# Editing a minibinder against 3-deoxy-manno-octulosonate cytidylyltransferase

A methionine on a helix of the target, 3-deoxy-manno-octulosonate cytidylyltransferase, marks the site where the first and fourth helices of a 66-residue minibinder come to rest. All structures and outcomes here are computed rather than measured, so real binding may differ.

Target sequence: MSKQNRYLVILPARMGAQRLPGKPLRLLGGVPIIRRTYSGVKDLFEKVFVATDSEEIIAECESQKIPCIRTGSHHVNGTTRTLEAFMSLDLEVDYIINVQGDEAFISKEILQPLLDLLEEKQPEAATIQAPLTSQSSESNVYVVTDNDRRALYFSRSPIPAARNGQPQRYQHVGVYAFKPKALKSYCAMSPTPLEQHEMLEQLRWLENGKSWAIATAPNKPLSIDTTEDLKAAGELLTKQD

Starting binder: MESYLVLFIIGAREYAPDNPHIRRLIKAVKEGDEEEFKRVYESMSEEEKEKVREIYEYAKEIVKNN

A model of the two together, with the target as the first chain:
């Protein structure tokens, strides 16, 4: 009889300084982004909570009966906010999954490969890659893996190099899963040199000799980072009607 | 390490990551060195002590309600 993992999903969200002010509450097709993110995960998991320090986000969650946990305002990243939220819940879980509260297009299709990897390998920590098709962007994060689906490296530079043919490259999808002990260990780590050079938080785990298991999703969810992105995504949703 | 101590490390790091006293407190917590923690704490200014107590009590409050 196979064991089923107990999952906790935390959607960290804040109204703080970003390229798109107040992003979690900006409307996409008439619906706040945080509501779309919640909708993208809620049917796959029993325990899903928004974690925030924002009274406005809390009010939105309450109006929509979305479970929400108040967290401290000192958190500058979603991972430490996620740990605080987990610590405030008296739950025994096998994995905590961190999905940023602004992932308007997160879906079961993206998440299922992660869940399959967790069930199969029971790793300490995992994240997601997706094939890079024809898109080129300076904001891309590239992932290379070994033969056992473990990350060798993450970089903002295209890896692997294309010296002999055109390699299939993979981009990082910023969804993370941690065993409780791994999340605590990760959050206690100080920033590391490669992390600081790349501006990629996940590198501290590798730099401290830990491993990322890597699931492969079919595609990366559409990102909304600018007002132009928001307008384009809204027009796309309107055409679907 | 006790869970509230990880929350303490996070709060202290965000308060003053470059403060030598704070760095020593964090190191002492990671090493379980209670004597070093006490020594550093007693050498801090009253402003620093007050902030450290606030961070510590917040961390314990988060865990205490479980």

Every edit is made to the binder, starting from the baseline, the best design so far.

## Lysine 30 to arginine

Q: Lys30, in helix 2, hydrogen-bonds to the backbone of target Ala188. Suppose someone swaps in arginine. Is that an upgrade?

A: No, a predicted downgrade. Arginine keeps that bond and adds one to target Ser190, so the contacts do not explain the loss.

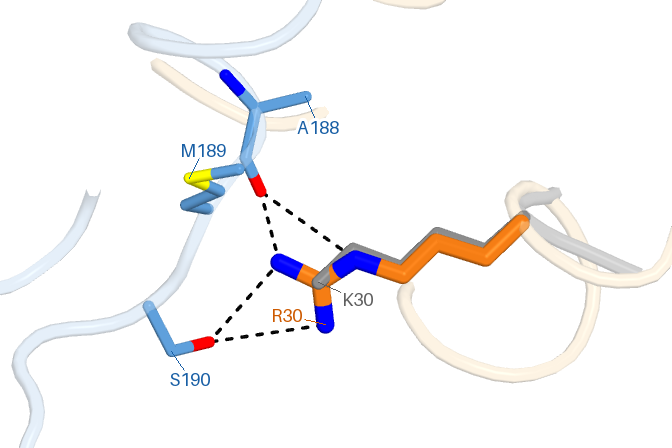
Lysine 30 (gray) to arginine (orange), with target Ala188, Met189 and Ser190 (blue). Here and below, any dashes link polar atoms that lie close in one sampled model; the text counts only contacts that most of the models share.

## Glutamate 2 to aspartate, serine 3 to proline

Q: Loop residue Glu2 has no steady partner, while Ser3, in helix 1, touches target Met87 and hydrogen-bonds to Lys184. What happens with aspartate and proline there?

A: Predicted binding deteriorates sharply, with no reliable pose. Losing serine's hydroxyl may matter, but neither edit is isolated.

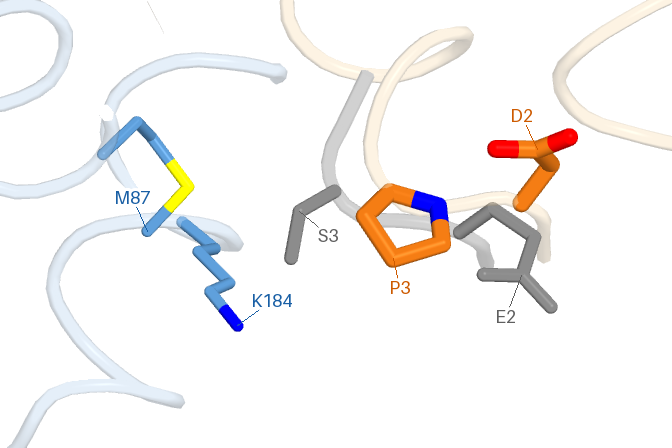
Glutamate 2 to aspartate and serine 3 to proline, overlaid near target Met87 and Lys184.

## Serine 3 to methionine

Q: Tighter or looser binding after methionine alone replaces Ser3, beside target Met87 and Lys184?

A: Much looser, in prediction, and the binder's placement becomes uncertain. This spot may need a short, polar partner for the lysine.

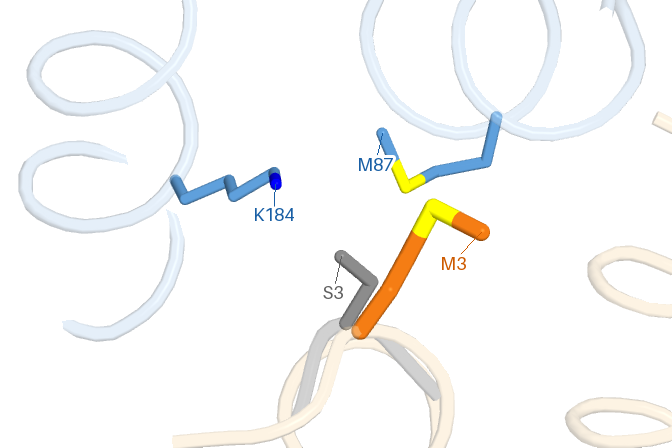
Serine 3 to methionine, overlaid near target Met87 and Lys184.

## Lysine 30 to arginine, asparagine 66 to arginine

Q: Lys30 bonds to target Ala188; terminal Asn66 bonds to target Met87's backbone and touches Ser88 and Asp90. Does arginine at both compromise recognition?

A: No, predicted recognition improves, and both edits enter the baseline. Arg30 again adds target Ser190, while Arg66 touches only Asp90. Since Arg30 alone does worse, the credit likely goes to Arg66, perhaps for bringing positive charge near that aspartate.

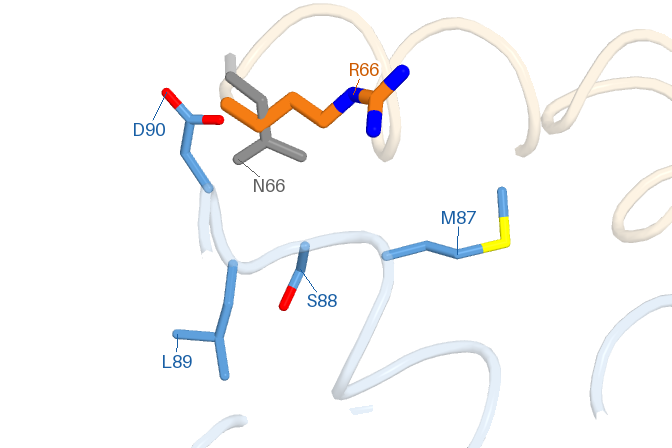
Asparagine 66 to arginine, with target Met87, Ser88 and Asp90.

## Isoleucine 9 to valine, tyrosine 58 to arginine

Q: Ile9, in helix 1, touches target Ala188. Tyr58, in helix 4, rests against target His74 and Glu84, hydrogen-bonding to Glu84 and the Gly72 backbone. Which binds more tightly, the valine-arginine variant or the baseline?

A: The baseline, by a wide predicted margin. The variant has no dependable pose, and either edit could be responsible.

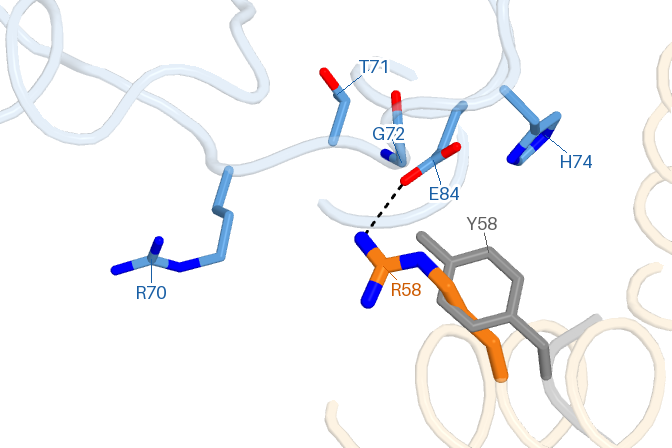
Tyrosine 58 to arginine, with target Gly72, His74 and Glu84.

## Tyrosine 58 to arginine

Q: Tyr58 spans target Gly72, His74 and Glu84. How would you describe the impact of arginine alone?

A: Strongly negative, the prediction says, again without a settled pose. A charge complementary to Glu84 apparently cannot replace tyrosine's flat ring and hydroxyl.

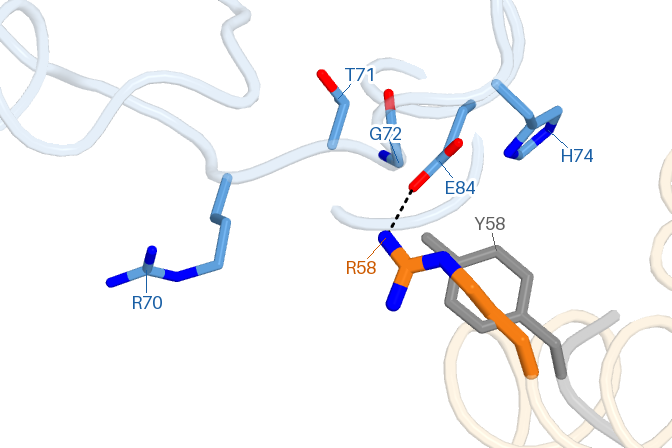
Tyrosine 58 to arginine, beside target Gly72, His74 and Glu84.

## Arginine 13 to tyrosine, arginine 30 to leucine

Q: Arg13, in helix 1, bonds to the target backbone at Cys187 and Met189, near the like-charged Arg204. Arg30 bonds to target Ala188 and Ser190. Would tyrosine and leucine be an upgrade?

A: No, a large predicted downgrade. Tyr13 leans on target Pro191, and Leu30 only grazes Ala188. The lost hydrogen bonds may outweigh any relief from charge repulsion.

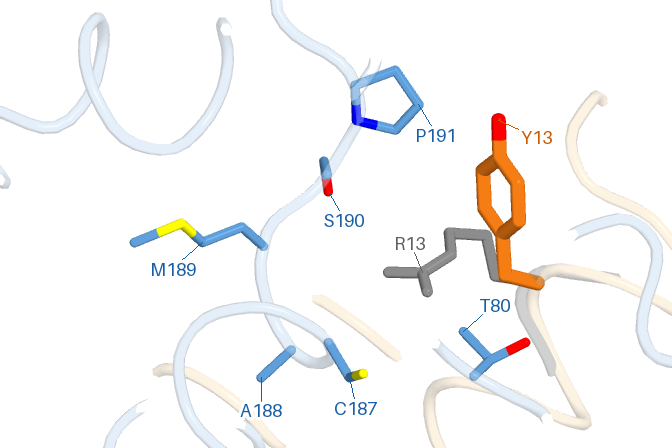
Arginine 13 to tyrosine, with target Cys187, Met189 and Pro191.

## Isoleucine 9 to tryptophan

Q: Ile9 sits against target Ala188. What happens when the binder carries tryptophan there?

A: Modelled binding deteriorates greatly, and no clear pose emerges. The double ring is probably too bulky for this spot.

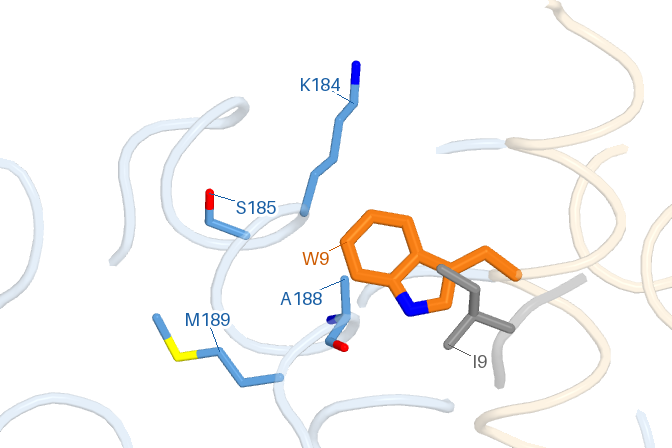
Isoleucine 9 to tryptophan, overlaid near target Lys184 and Ala188.

## Serine 3 to glutamine, arginine 30 to tryptophan

Q: Ser3 meets target Met87 and Lys184; Arg30 meets Ala188 and Ser190. Tighter or looser with glutamine and tryptophan?

A: Far looser, as modelled, with placement uncertain. Glutamine may be too long, like methionine, but tryptophan could also be responsible.

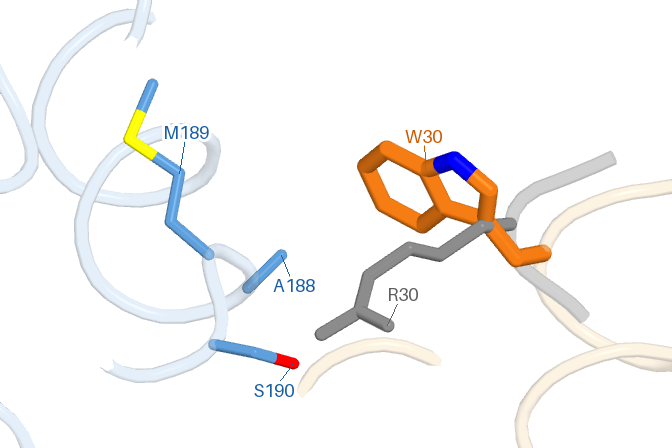
Arginine 30 to tryptophan, with target Ala188, Met189 and Ser190.

## Arginine 13 to isoleucine, arginine 30 to tryptophan

Q: Both arginines hydrogen-bond along the target stretch from Cys187 to Ser190. Do isoleucine and tryptophan compromise recognition?

A: Yes, predicted recognition suffers badly, leaving no trustworthy pose. Isoleucine's side chain cannot form hydrogen bonds, though its share of the loss is unknown.

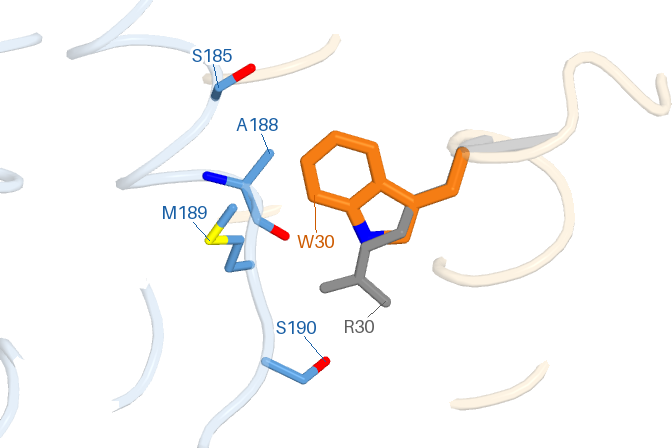
Arginine 30 to tryptophan, overlaid near target Ala188 and Ser190.

## Tyrosine 58 to lysine

Q: Tyr58 engages target Gly72, His74 and Glu84. Compare the lysine variant with the baseline: which binds more tightly?

A: The baseline is expected to, by far. The variant lacks a reliable pose, suggesting again that a flexible cation cannot stand in for this ring.

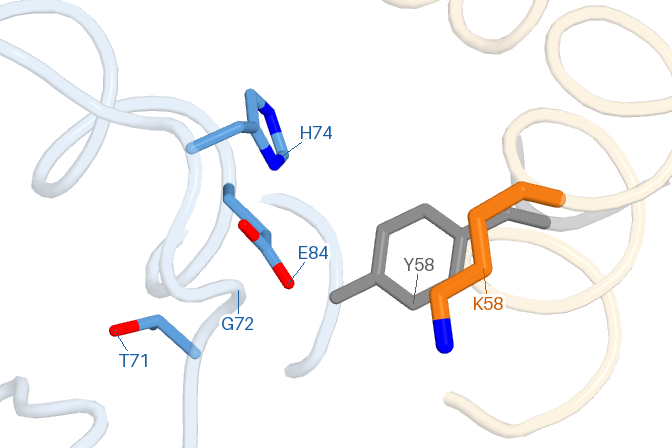
Tyrosine 58 to lysine, with target Gly72, His74 and Glu84.

## Leucine 7 to aspartate, isoleucine 62 to valine

Q: Leu7 (helix 1) and Ile62 (helix 4) press against target Glu84 and Met87, with Ile62 also reaching Ser88. What is the impact of aspartate and valine?

A: Very negative, by prediction, with no settled pose. Aspartate may repel Glu84 and valine may leave a gap; their effects cannot be separated.

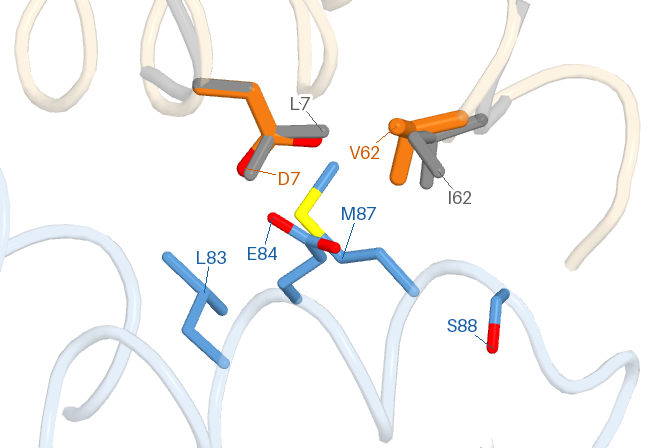
Leucine 7 to aspartate and isoleucine 62 to valine, overlaid near target Glu84 and Met87.

## Arginine 30 to tryptophan, tyrosine 58 to phenylalanine

Q: Arg30 bonds to target Ala188 and Ser190, and Tyr58 to target Gly72 and Glu84. Suppose tryptophan and phenylalanine replace them. An upgrade?

A: No, a steep computed downgrade, without a dependable pose. The missing hydroxyl could matter, but so could Trp30.

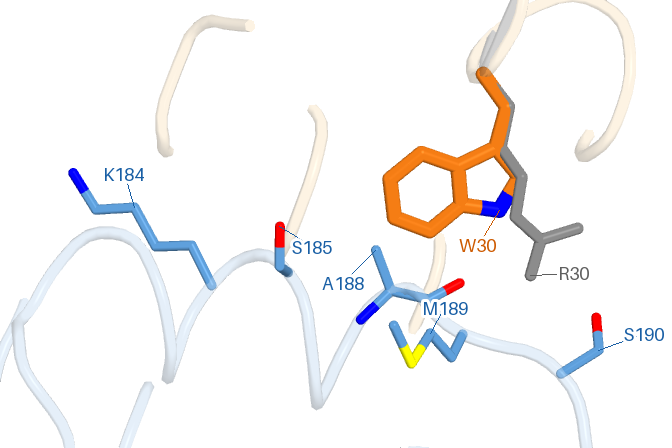
Arginine 30 to tryptophan, overlaid near target Lys184, Ala188 and Ser190.

## Arginine 30 to leucine

Q: Arg30 hydrogen-bonds to target Ala188 and Ser190. What happens with leucine alone?

A: Predicted binding improves, and Leu30 joins the baseline. It hardly reaches Ala188, but binder Val6 gains target Leu83 and Cys187, and Leu7 regains Leu83, while Ser3 loses Met87. Helix 1 may seat better. This also points to Tyr13 as the problem in the earlier tyrosine-leucine variant.

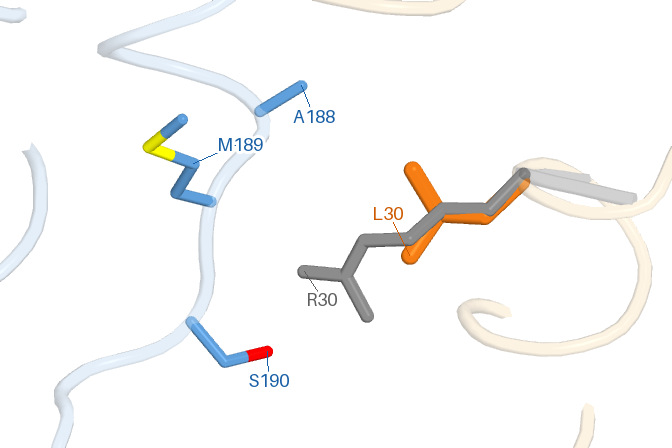
Arginine 30 to leucine, with target Ala188, Met189 and Ser190.

## Arginine 66 to methionine

Q: Arg66 lies against target Asp90. Tighter or looser with methionine?

A: Much looser, as computed. Met66 touches target Met87 and Asp90, but binder Val6 and Leu7 lose target Leu83. That loss and the missing positive charge may both contribute.

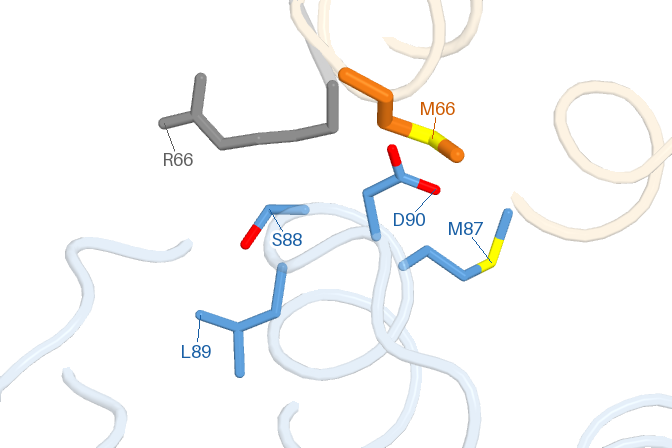
Arginine 66 to methionine, with target Met87 and Asp90.

## Serine 3 to aspartate, isoleucine 10 to valine

Q: Ser3 bonds to target Lys184; Ile10, also in helix 1, touches target Thr80 and Cys187. Do aspartate and valine compromise recognition?

A: No, modelled recognition improves, and both edits are kept. Asp3 forms a salt bridge with Lys184 and touches target Met87. Val10 keeps isoleucine's partners, though binder Val6 loses target Leu83 and Cys187. The charge pair is a plausible cause, but neither edit is tested alone.

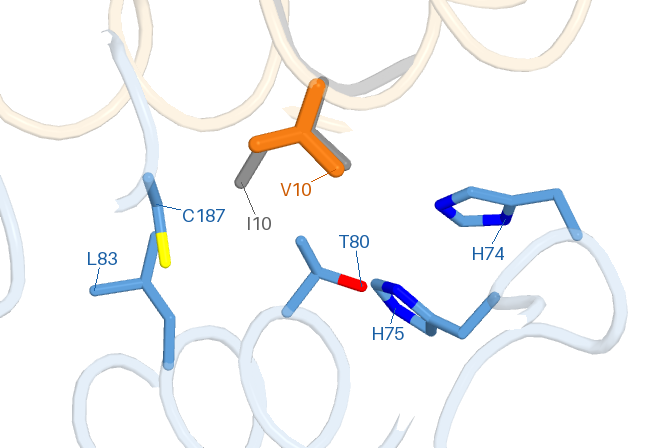
Isoleucine 10 to valine, with target Thr80 and Cys187.

## Leucine 7 to phenylalanine

Q: Leu7 nestles among target Leu83, Glu84 and Met87. Which binds more tightly, the phenylalanine variant or the baseline?

A: The baseline, by a large computed margin. Phe7 keeps those partners, but binder Val6 loses target Lys184, and Ile62 loses Met87 and Ser88. Binder Arg66 now touches Met87 and nears the like-charged Lys184. The larger ring may displace its neighbours.

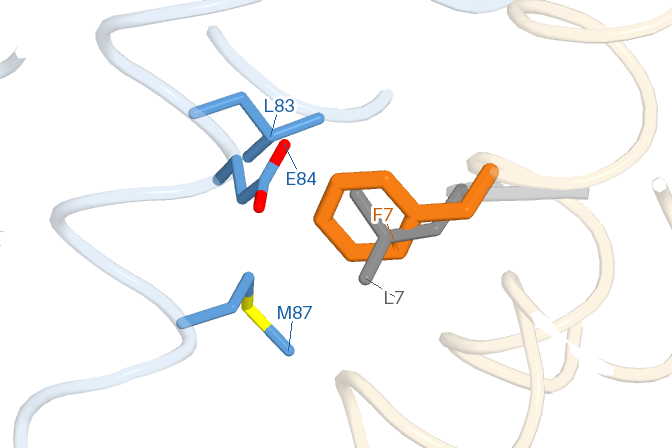
Leucine 7 to phenylalanine, with target Leu83, Glu84 and Met87.

## What the target asks of a binder

The best design carries Asp3, Val10, Leu30 and Arg66. It is predicted to bind far better than the start, with a confidently modelled interface.

Final binder: MEDYLVLFIVGAREYAPDNPHIRRLIKAVLEGDEEEFKRVYESMSEEEKEKVREIYEYAKEIVKNR

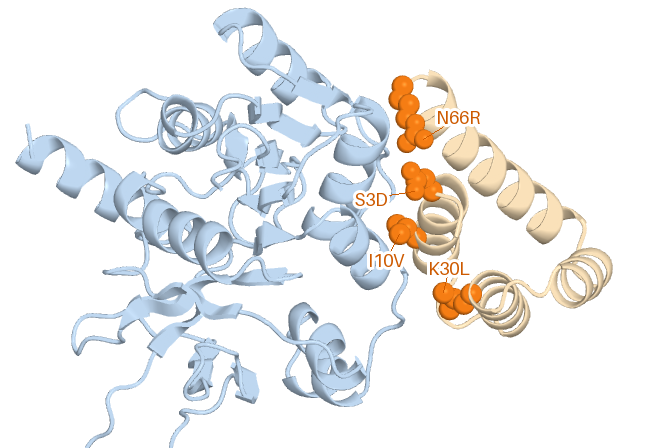
The final complex, with the target pale blue, the binder pale orange and changed side chains as orange spheres.

The predictions favor moderately sized aliphatic side chains at the centre: binder Leu7 and Ile62 around target Met87, Val10 against Thr80 and Cys187, and Ile9 against Ala188. Around these, they favor Tyr58 bonding to target Gly72 and Glu84, and Arg13 bonding along target Cys187 to Ser190. At the binder's ends, they favor a short polar or acidic residue at position 3, facing target Lys184, and arginine at 66, beside target Asp90. At position 30, leucine is preferred to arginine despite giving up hydrogen bonds.

They disfavor bulky rings at binder positions 7 and 9, tyrosine at 13, flexible cations at 58, and methionine at 3 or 66. Tryptophan at 30 is suspect too, although it only appears alongside other edits.